Fitting a nanobody to a charged site on a fungal barrel protein

How does a binder grip a surface where flexible, charged side chains lie next to oily ones? Covering a nonpolar patch is usually favorable, but covering a lysine or glutamate strips away water that the charge would rather keep. This site, on a stress-response A/B barrel domain-containing protein from the fungal group Sordariomyceta, mixes both kinds of chemistry across a helix, a loop and neighboring strands.

The target sequence is: MANRVHRITMFKLPSKDDQAKLLDQYHKLDASQQRDGKPYILSMVVGTADEDARSQGFTFVSKTEFASMDDMKYYDDGCQAHQALKDFVKGNLKPEGVTTVYFQPQAMGGVDHASK

The binder is a nanobody (VHH), which starts as: EVQLVESGGGLVQPGGSLRLSCAASGFTISDYIMSWVRQAPGKGLEWIGRIFLSGNTDYNPSLKSLVTISRDNSKNTLYLQMNSLRAEDTATYYCARSDVWDADLINPLLGFDYWGQGTTVTVSS

Modelled complex:
Amino acid sequence: MANRVHRITMFKLPSKDDQAKLLDQYHKLDASQQRDGKPYILSMVVGTADEDARSQGFTFVSKTEFASMDDMKYYDDGCQAHQALKDFVKGNLKPEGVTTVYFQPQAMGGVDHASK
Amino acid sequence: EVQLVESGGGLVQPGGSLRLSCAASGFTISDYIMSWVRQAPGKGLEWIGRIFLSGNTDYNPSLKSLVTISRDNSKNTLYLQMNSLRAEDTATYYCARSDVWDADLINPLLGFDYWGQGTTVTVSS
Repeated sequence: MANRVHRITMFKLPSKDDQAKLLDQYHKLDASQQRDGKPYILSMVVGTADEDARSQGFTFVSKTEFASMDDMKYYDDGCQAHQALKDFVKGNLKPEGVTTVYFQPQAMGGVDHASK
Repeated sequence: EVQLVESGGGLVQPGGSLRLSCAASGFTISDYIMSWVRQAPGKGLEWIGRIFLSGNTDYNPSLKSLVTISRDNSKNTLYLQMNSLRAEDTATYYCARSDVWDADLINPLLGFDYWGQGTTVTVSS
């Protein structure tokens, strides 16, 4: 079993119109992401946050998975598709903040665990 | 070339008001988080507040009744309005820029990529 690197990015993006544009940009990212001519993002799940008082203004979430820490760092530093998304956000959207965490799983569970 | 130039500082009497300006060049201010920070003589940095890309603002709770941050996008200029000034407001005032991808949501003094030279405000009778 490959030990993936998991990454979560959350956006404080108040405008619903901006949220829709960001979702479109994630579709474009998925269509064009590559490393050495090959798709390398193993999983990408993106959605708007449902209303909850604990959300602290976060309205949009993406979760990505990579085969290695090296691929995850390439996503930050070398991926043209990801850079295009970051540039679009800065030039066209009005986020109030962005936060990212990444980790390697230390436990995996639940009734639908991938071993099924 | 990115530049931030503060102006409007000077001597003001206690209880007075003052508006500081920060003229930005080399970038569009509405594409960045813009902050005001001050440093009193011999003291550390104190974050005053920020304006987000949307135009929403966030203030240091101890100062929020005394200050207002605004911007004029047509002039690419950030403003700090200060009211009811006191001697302890004597400081050098800086504007600073954060990329939204690099800004620290918990410590607002972190994540600045450019600073201005500062403008000095002296509150004295």

All structures and outcomes here are computed, so every statement about binding is a prediction from a modelled interface and not a measurement. Each mutant is compared with the parent sequence, meaning the best design so far. Residues are numbered sequentially along each chain, without an antibody numbering scheme, and the binder's recognition loops are called CDR1, CDR2 and CDR3.

The first mutant combines D31H in CDR1 with L53G in CDR2. The binder's Asp31 only grazes target Lys90, while its Leu53 rests against target Lys94 and Pro95. Predicted affinity is higher, and both mutations enter the parent sequence. His31 brushes the target's Lys90, Gly91 and Lys94, and Gly53 keeps just a faint contact with Lys94. These light contacts do not explain the gain, and neither mutation can be credited alone.

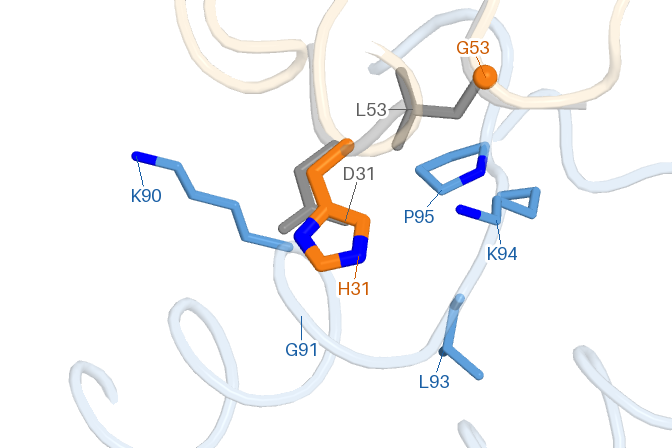
D31H and L53G near target Lys90, Gly91, Lys94 and Pro95, with old side chains in gray, new ones in orange and target residues in blue. In every panel, a dashed line is a polar contact in that particular model; some don't hold up in repeat predictions, and the text doesn't count them.

D99Q changes a CDR3 aspartate that lies against target Lys90 and forms a salt bridge with it. The mutant ranks far lower and is dropped. No reliable bound arrangement emerges, so there are no new contacts to inspect. Glutamine is neutral and longer, which suggests that the charge, the reach or both matter here.

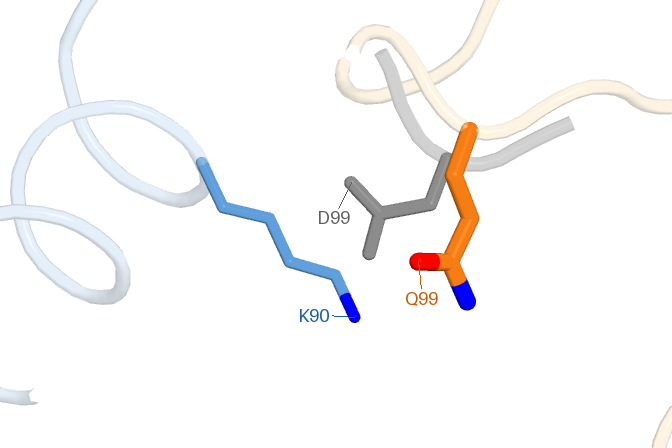
D99Q beside target Lys90.

W101F alters the CDR3 tryptophan that sits among target Phe11, Lys86, Val89 and Val98 and hydrogen bonds to the Lys86 backbone. The modelled interface improves, and Phe101 is carried forward. It gives up the hydrogen bond but keeps those neighbors and adds target Lys90. Elsewhere, binder His31 settles against Lys90 and binder Val100 reaches target Val98, while binder Tyr32 loses its hydrogen bond and packing with Lys90. The smaller ring may seat better in this patch, which is built from hydrophobic side chains and probably the lysines' hydrocarbon stems.

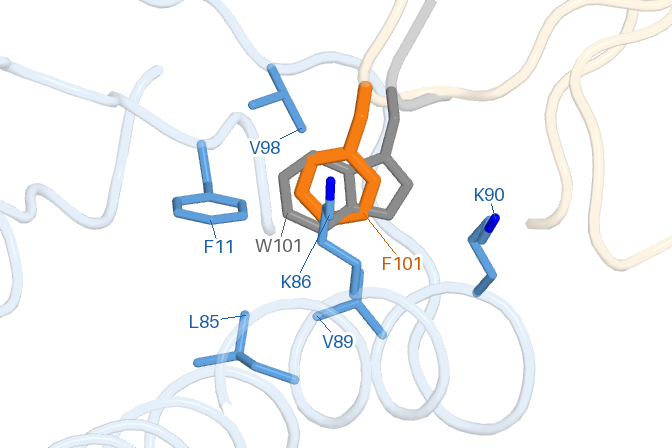
W101F among target Phe11, Lys86, Val89, Lys90 and Val98.

In CDR2, S54T adds a methyl group to a serine that hydrogen bonds to target Glu96. Predicted affinity is about the same, so serine stays. Threonine keeps the bond and lies against target Lys94 and Glu96. The hydroxyl that both residues share seems to be the useful part.

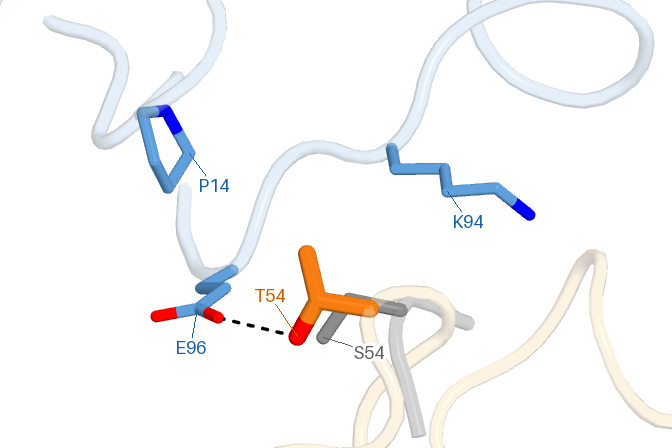
S54T with target Pro14, Lys94 and Glu96.

The next mutant pairs G53A with F101L. Binder Gly53 skims target Lys94, and binder Phe101 occupies the patch around target Phe11 and Val89. The pair ranks far lower, with no dependable model of the complex. Leucine may fill the patch less well than a flat ring, or alanine may restrict the CDR2 backbone, but the effects cannot be separated.

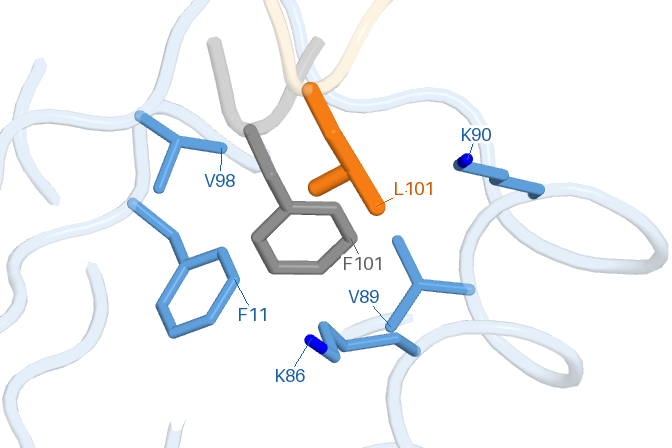
F101L with target Phe11, Lys86, Val89, Lys90 and Val98.

H31D and V100F also come together. In the parent sequence, His31 contacts target Lys90 and Gly91, and Val100 lies along target Pro95, Gly97 and Val98. This combination is expected to hurt badly, and the binder cannot be placed with confidence. Crowding by phenylalanine is plausible, although the return to aspartate could contribute.

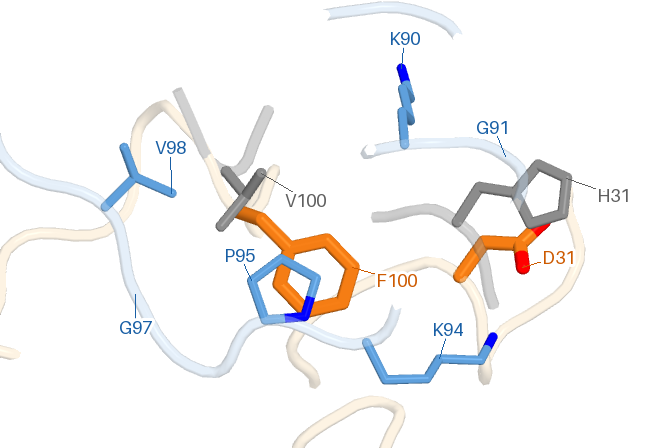
H31D and V100F with target Lys90, Gly91, Pro95, Gly97 and Val98.

S54F with D99W puts aromatic rings in place of the serine bonded to target Glu96 and the aspartate paired with target Lys90. Predicted affinity is far lower, and the binding geometry is left uncertain. Neither ring can reproduce the polar interaction it replaces, so either or both could be responsible.

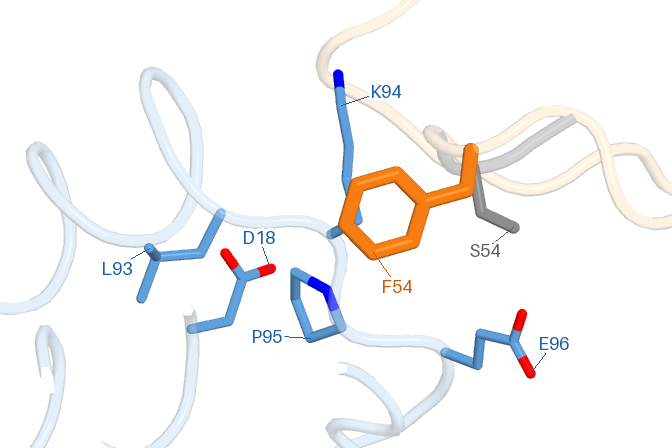
S54F, laid onto the parent's pose, near target Lys94, Pro95 and Glu96.

Y32L replaces a CDR1 tyrosine that now makes only glancing contact with target Lys90. The modelled interface deteriorates sharply. Leu32 finds no consistent partner on the target, and binder His31 loses its packing against Lys90. The tyrosine may help position its neighbor, which would make it more important than its own contact suggests.

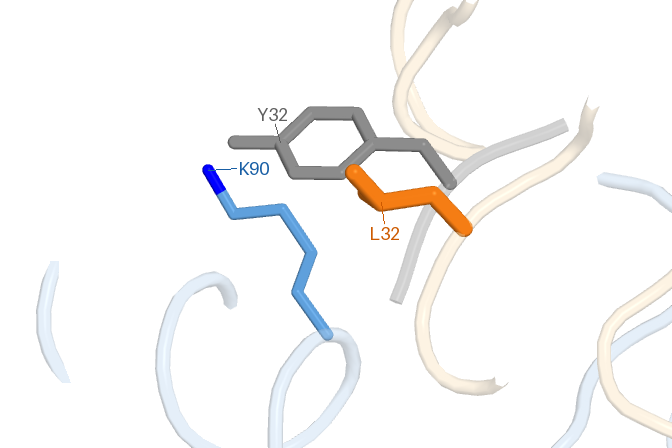
Y32L near target Lys90.

S54E exchanges the hydroxyl that bonds to target Glu96 for a carboxylate on a longer arm. This mutant ranks far below the parent sequence. Glu54 reaches target Lys94, but it also brings its negative charge close to Glu96. Repulsion and the lost hydrogen bond probably outweigh the lysine contact.

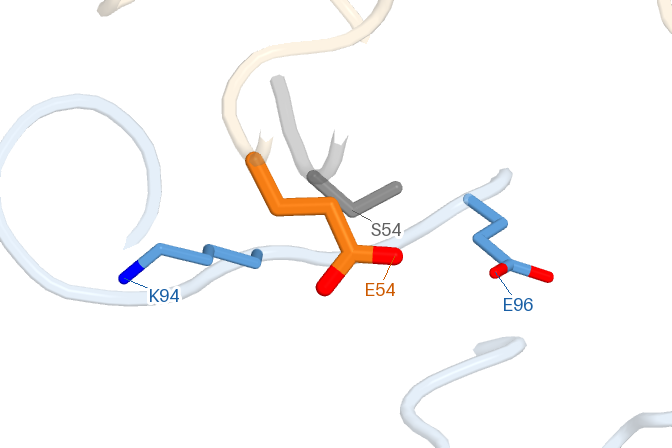
S54E with target Lys94 and Glu96.

H31E puts a glutamate where histidine rests on target Lys90 and Gly91. The ranking is essentially unchanged, and His31 is retained. Glu31 touches the same residues, so contact may matter more than charge here. An acid near a lysine does not automatically bring a gain.

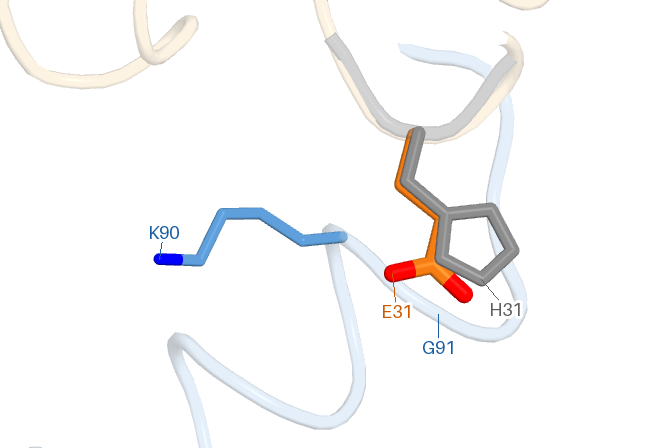
H31E beside target Lys90 and Gly91.

D99E lengthens the binder's salt bridge partner for target Lys90 by one carbon while keeping its charge. Predicted affinity is lower. Glu99 hardly meets the lysine and the bridge is gone. Binder His31 and Phe101 also lose their packing on Lys90, and binder Val100 comes away from target Gly97. Charge alone appears insufficient, and aspartate's short reach may hold the lysine where other binder residues can meet it.

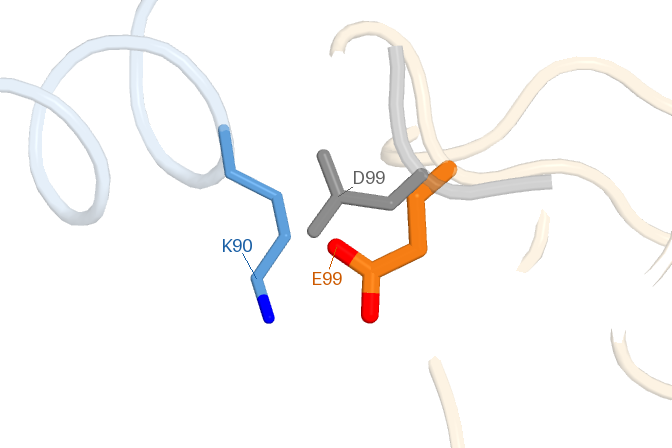
D99E next to target Lys90.

V100W enlarges the binder's valine that lies along target Pro95, Gly97 and Val98. The mutation is expected to hurt greatly, and it yields no trustworthy complex. Because glycine has no side chain, the valine is close to the target's backbone, where there is probably little room for an indole. That reading also fits the earlier mutant containing V100F.

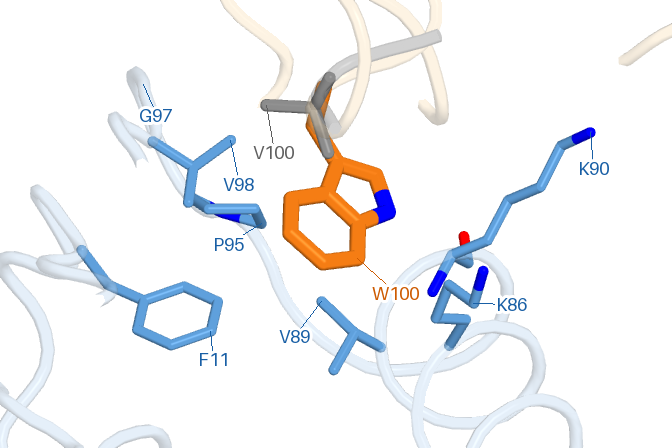
V100W with target Pro95, Gly97, Val98 and nearby Phe11, Val89 and Lys90.

D99N and F101Y turn the aspartate paired with target Lys90 into an amide and add a hydroxyl to the ring beside target Phe11 and Val98. The mutant ranks far lower, and its position on the target is unresolved. Asparagine cannot form the salt bridge, and tyrosine may bury a polar group without a partner. The share of each is unknown.

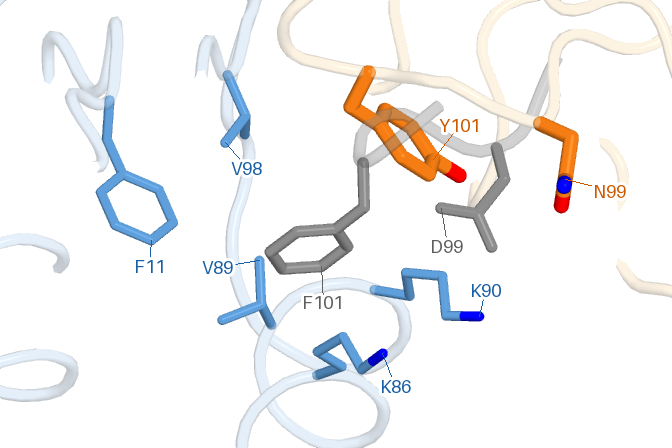
D99N and F101Y, laid onto the parent's pose, with target Phe11, Lys86, Val89, Lys90 and Val98.

F101Q swaps the ring that contacts target Phe11, Lys86, Val89, Lys90 and Val98 for a flexible amide. Predicted affinity is much lower, and no convincing bound structure is found. Glutamine probably pays to shed its water while offering little nonpolar surface in return.

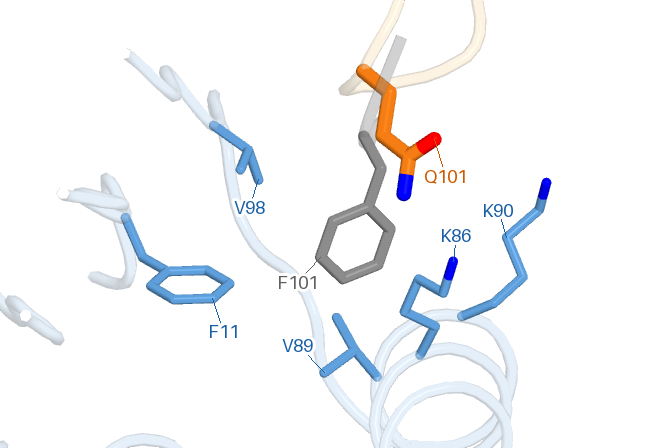
F101Q among target Phe11, Lys86, Val89, Lys90 and Val98.

F101M replaces the same ring, in the same patch, with a flexible hydrophobic chain. It too ranks far lower and gives no secure placement. Being nonpolar is apparently not enough, and the patch seems to prefer the rigid, flat shape of phenylalanine.

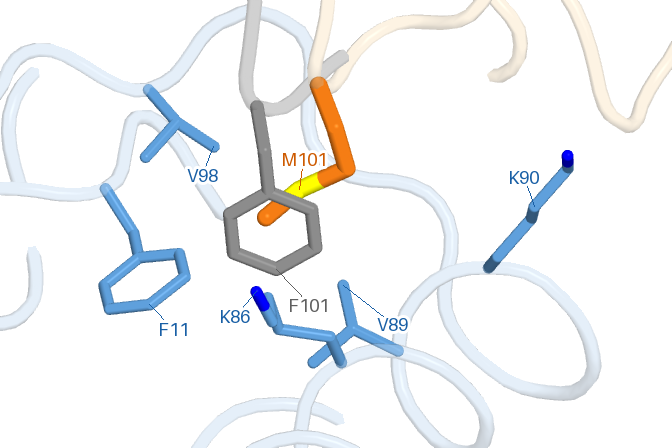
F101M with target Phe11, Lys86, Val89, Lys90 and Val98.

S54D puts a short acid in place of the serine bonded to target Glu96. The change is expected to hurt severely. The model is too uncertain to show new contacts, but the likely reason is the one suggested by S54E: a hydrogen bond donor gives way to a negative charge facing another.

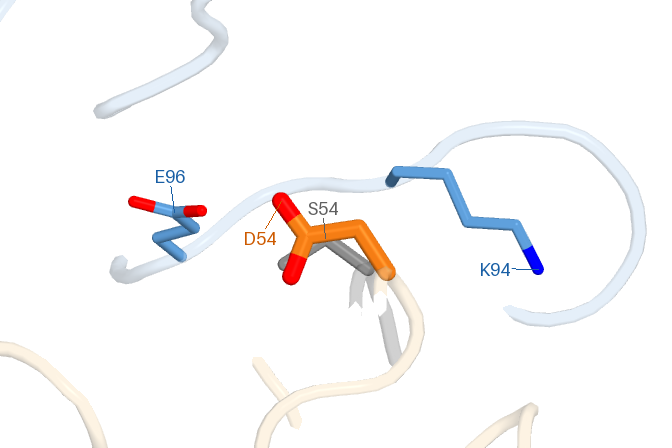
S54D, laid onto the parent's pose, beside target Lys94 and Glu96.

N56H changes a CDR2 asparagine that both touches target Glu96 and hydrogen bonds to it. The mutant ranks higher and becomes the parent sequence. His56 lies against Glu96 without that hydrogen bond, and binder Ser54 gains packing against target Lys94. The ring may let CDR2 settle more snugly, though the contacts explain the gain only in part.

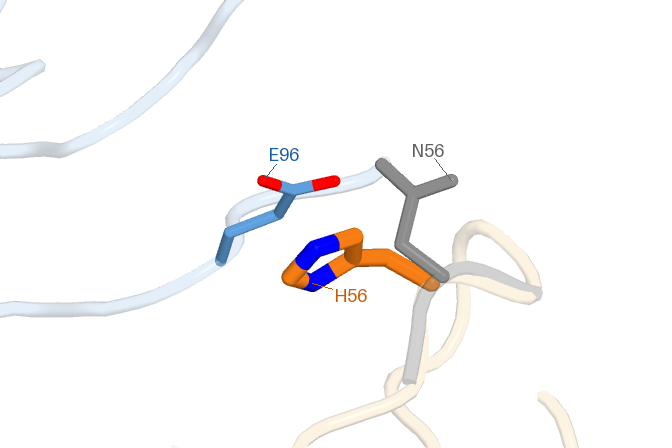
N56H beside target Glu96.

F101W returns tryptophan to the position where phenylalanine meets target Phe11, Lys86, Val89, Lys90 and Val98. The modelled interface deteriorates greatly, so Phe101 stays. Trp101 regains the hydrogen bond to the Lys86 backbone and reaches target Leu85, but loses Lys90. Binder Tyr32 picks up packing on Lys90, while binder Ser54 and Val100 lose theirs on target Glu96 and Val98, respectively. As the earlier swap suggested, the larger ring may shift the binder in a way that its hydrogen bond cannot repay.

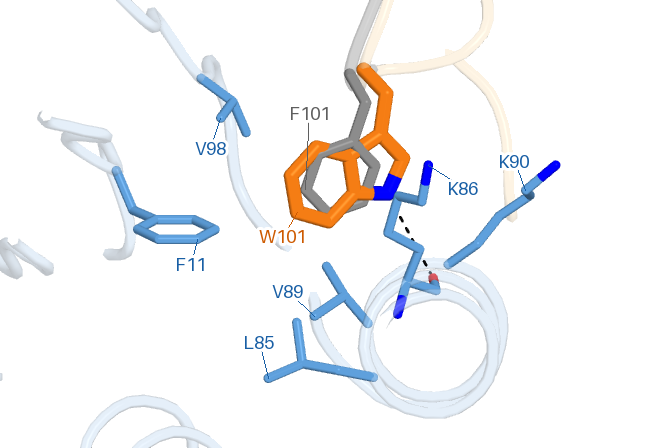
F101W among target Phe11, Leu85, Lys86, Val89, Lys90 and Val98.

The best design overall carries D31H, L53G, N56H and W101F. It ranks far higher than the starting nanobody, and its interface is predicted with moderate confidence.

Its sequence is: EVQLVESGGGLVQPGGSLRLSCAASGFTISHYIMSWVRQAPGKGLEWIGRIFGSGHTDYNPSLKSLVTISRDNSKNTLYLQMNSLRAEDTATYYCARSDVFDADLINPLLGFDYWGQGTTVTVSS

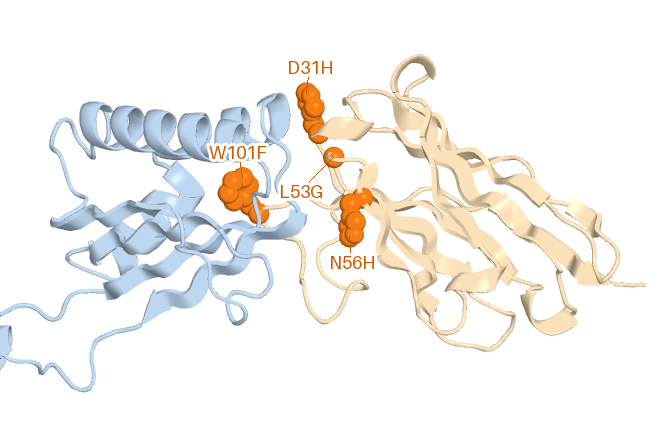
The whole final complex, with the target in pale blue, the binder in pale orange and the side chains that differ from the start as orange spheres.

The predictions favor a binder anchored by a closely fitted CDR3. They call for a short acid, aspartate, at position 99 to pair with target Lys90, a compact valine at 100 along target Pro95, Gly97 and Val98, and a plain phenyl ring at 101 in the patch around target Phe11 and Val89. Binder Leu105 adds contact with target Phe58 and Gly97, though no mutant tests it.

Around target Glu96, the predictions favor a small hydroxyl side chain at binder position 54 and histidine at 56, alongside the untested Phe52. In CDR1, position 31 accepts histidine or glutamate, while Tyr32 is worth keeping despite its slight contact. The changes expected to hurt are an acid at 54, a longer or neutral side chain at 99, a bulky aromatic at 100, and a larger ring or a flexible chain at 101.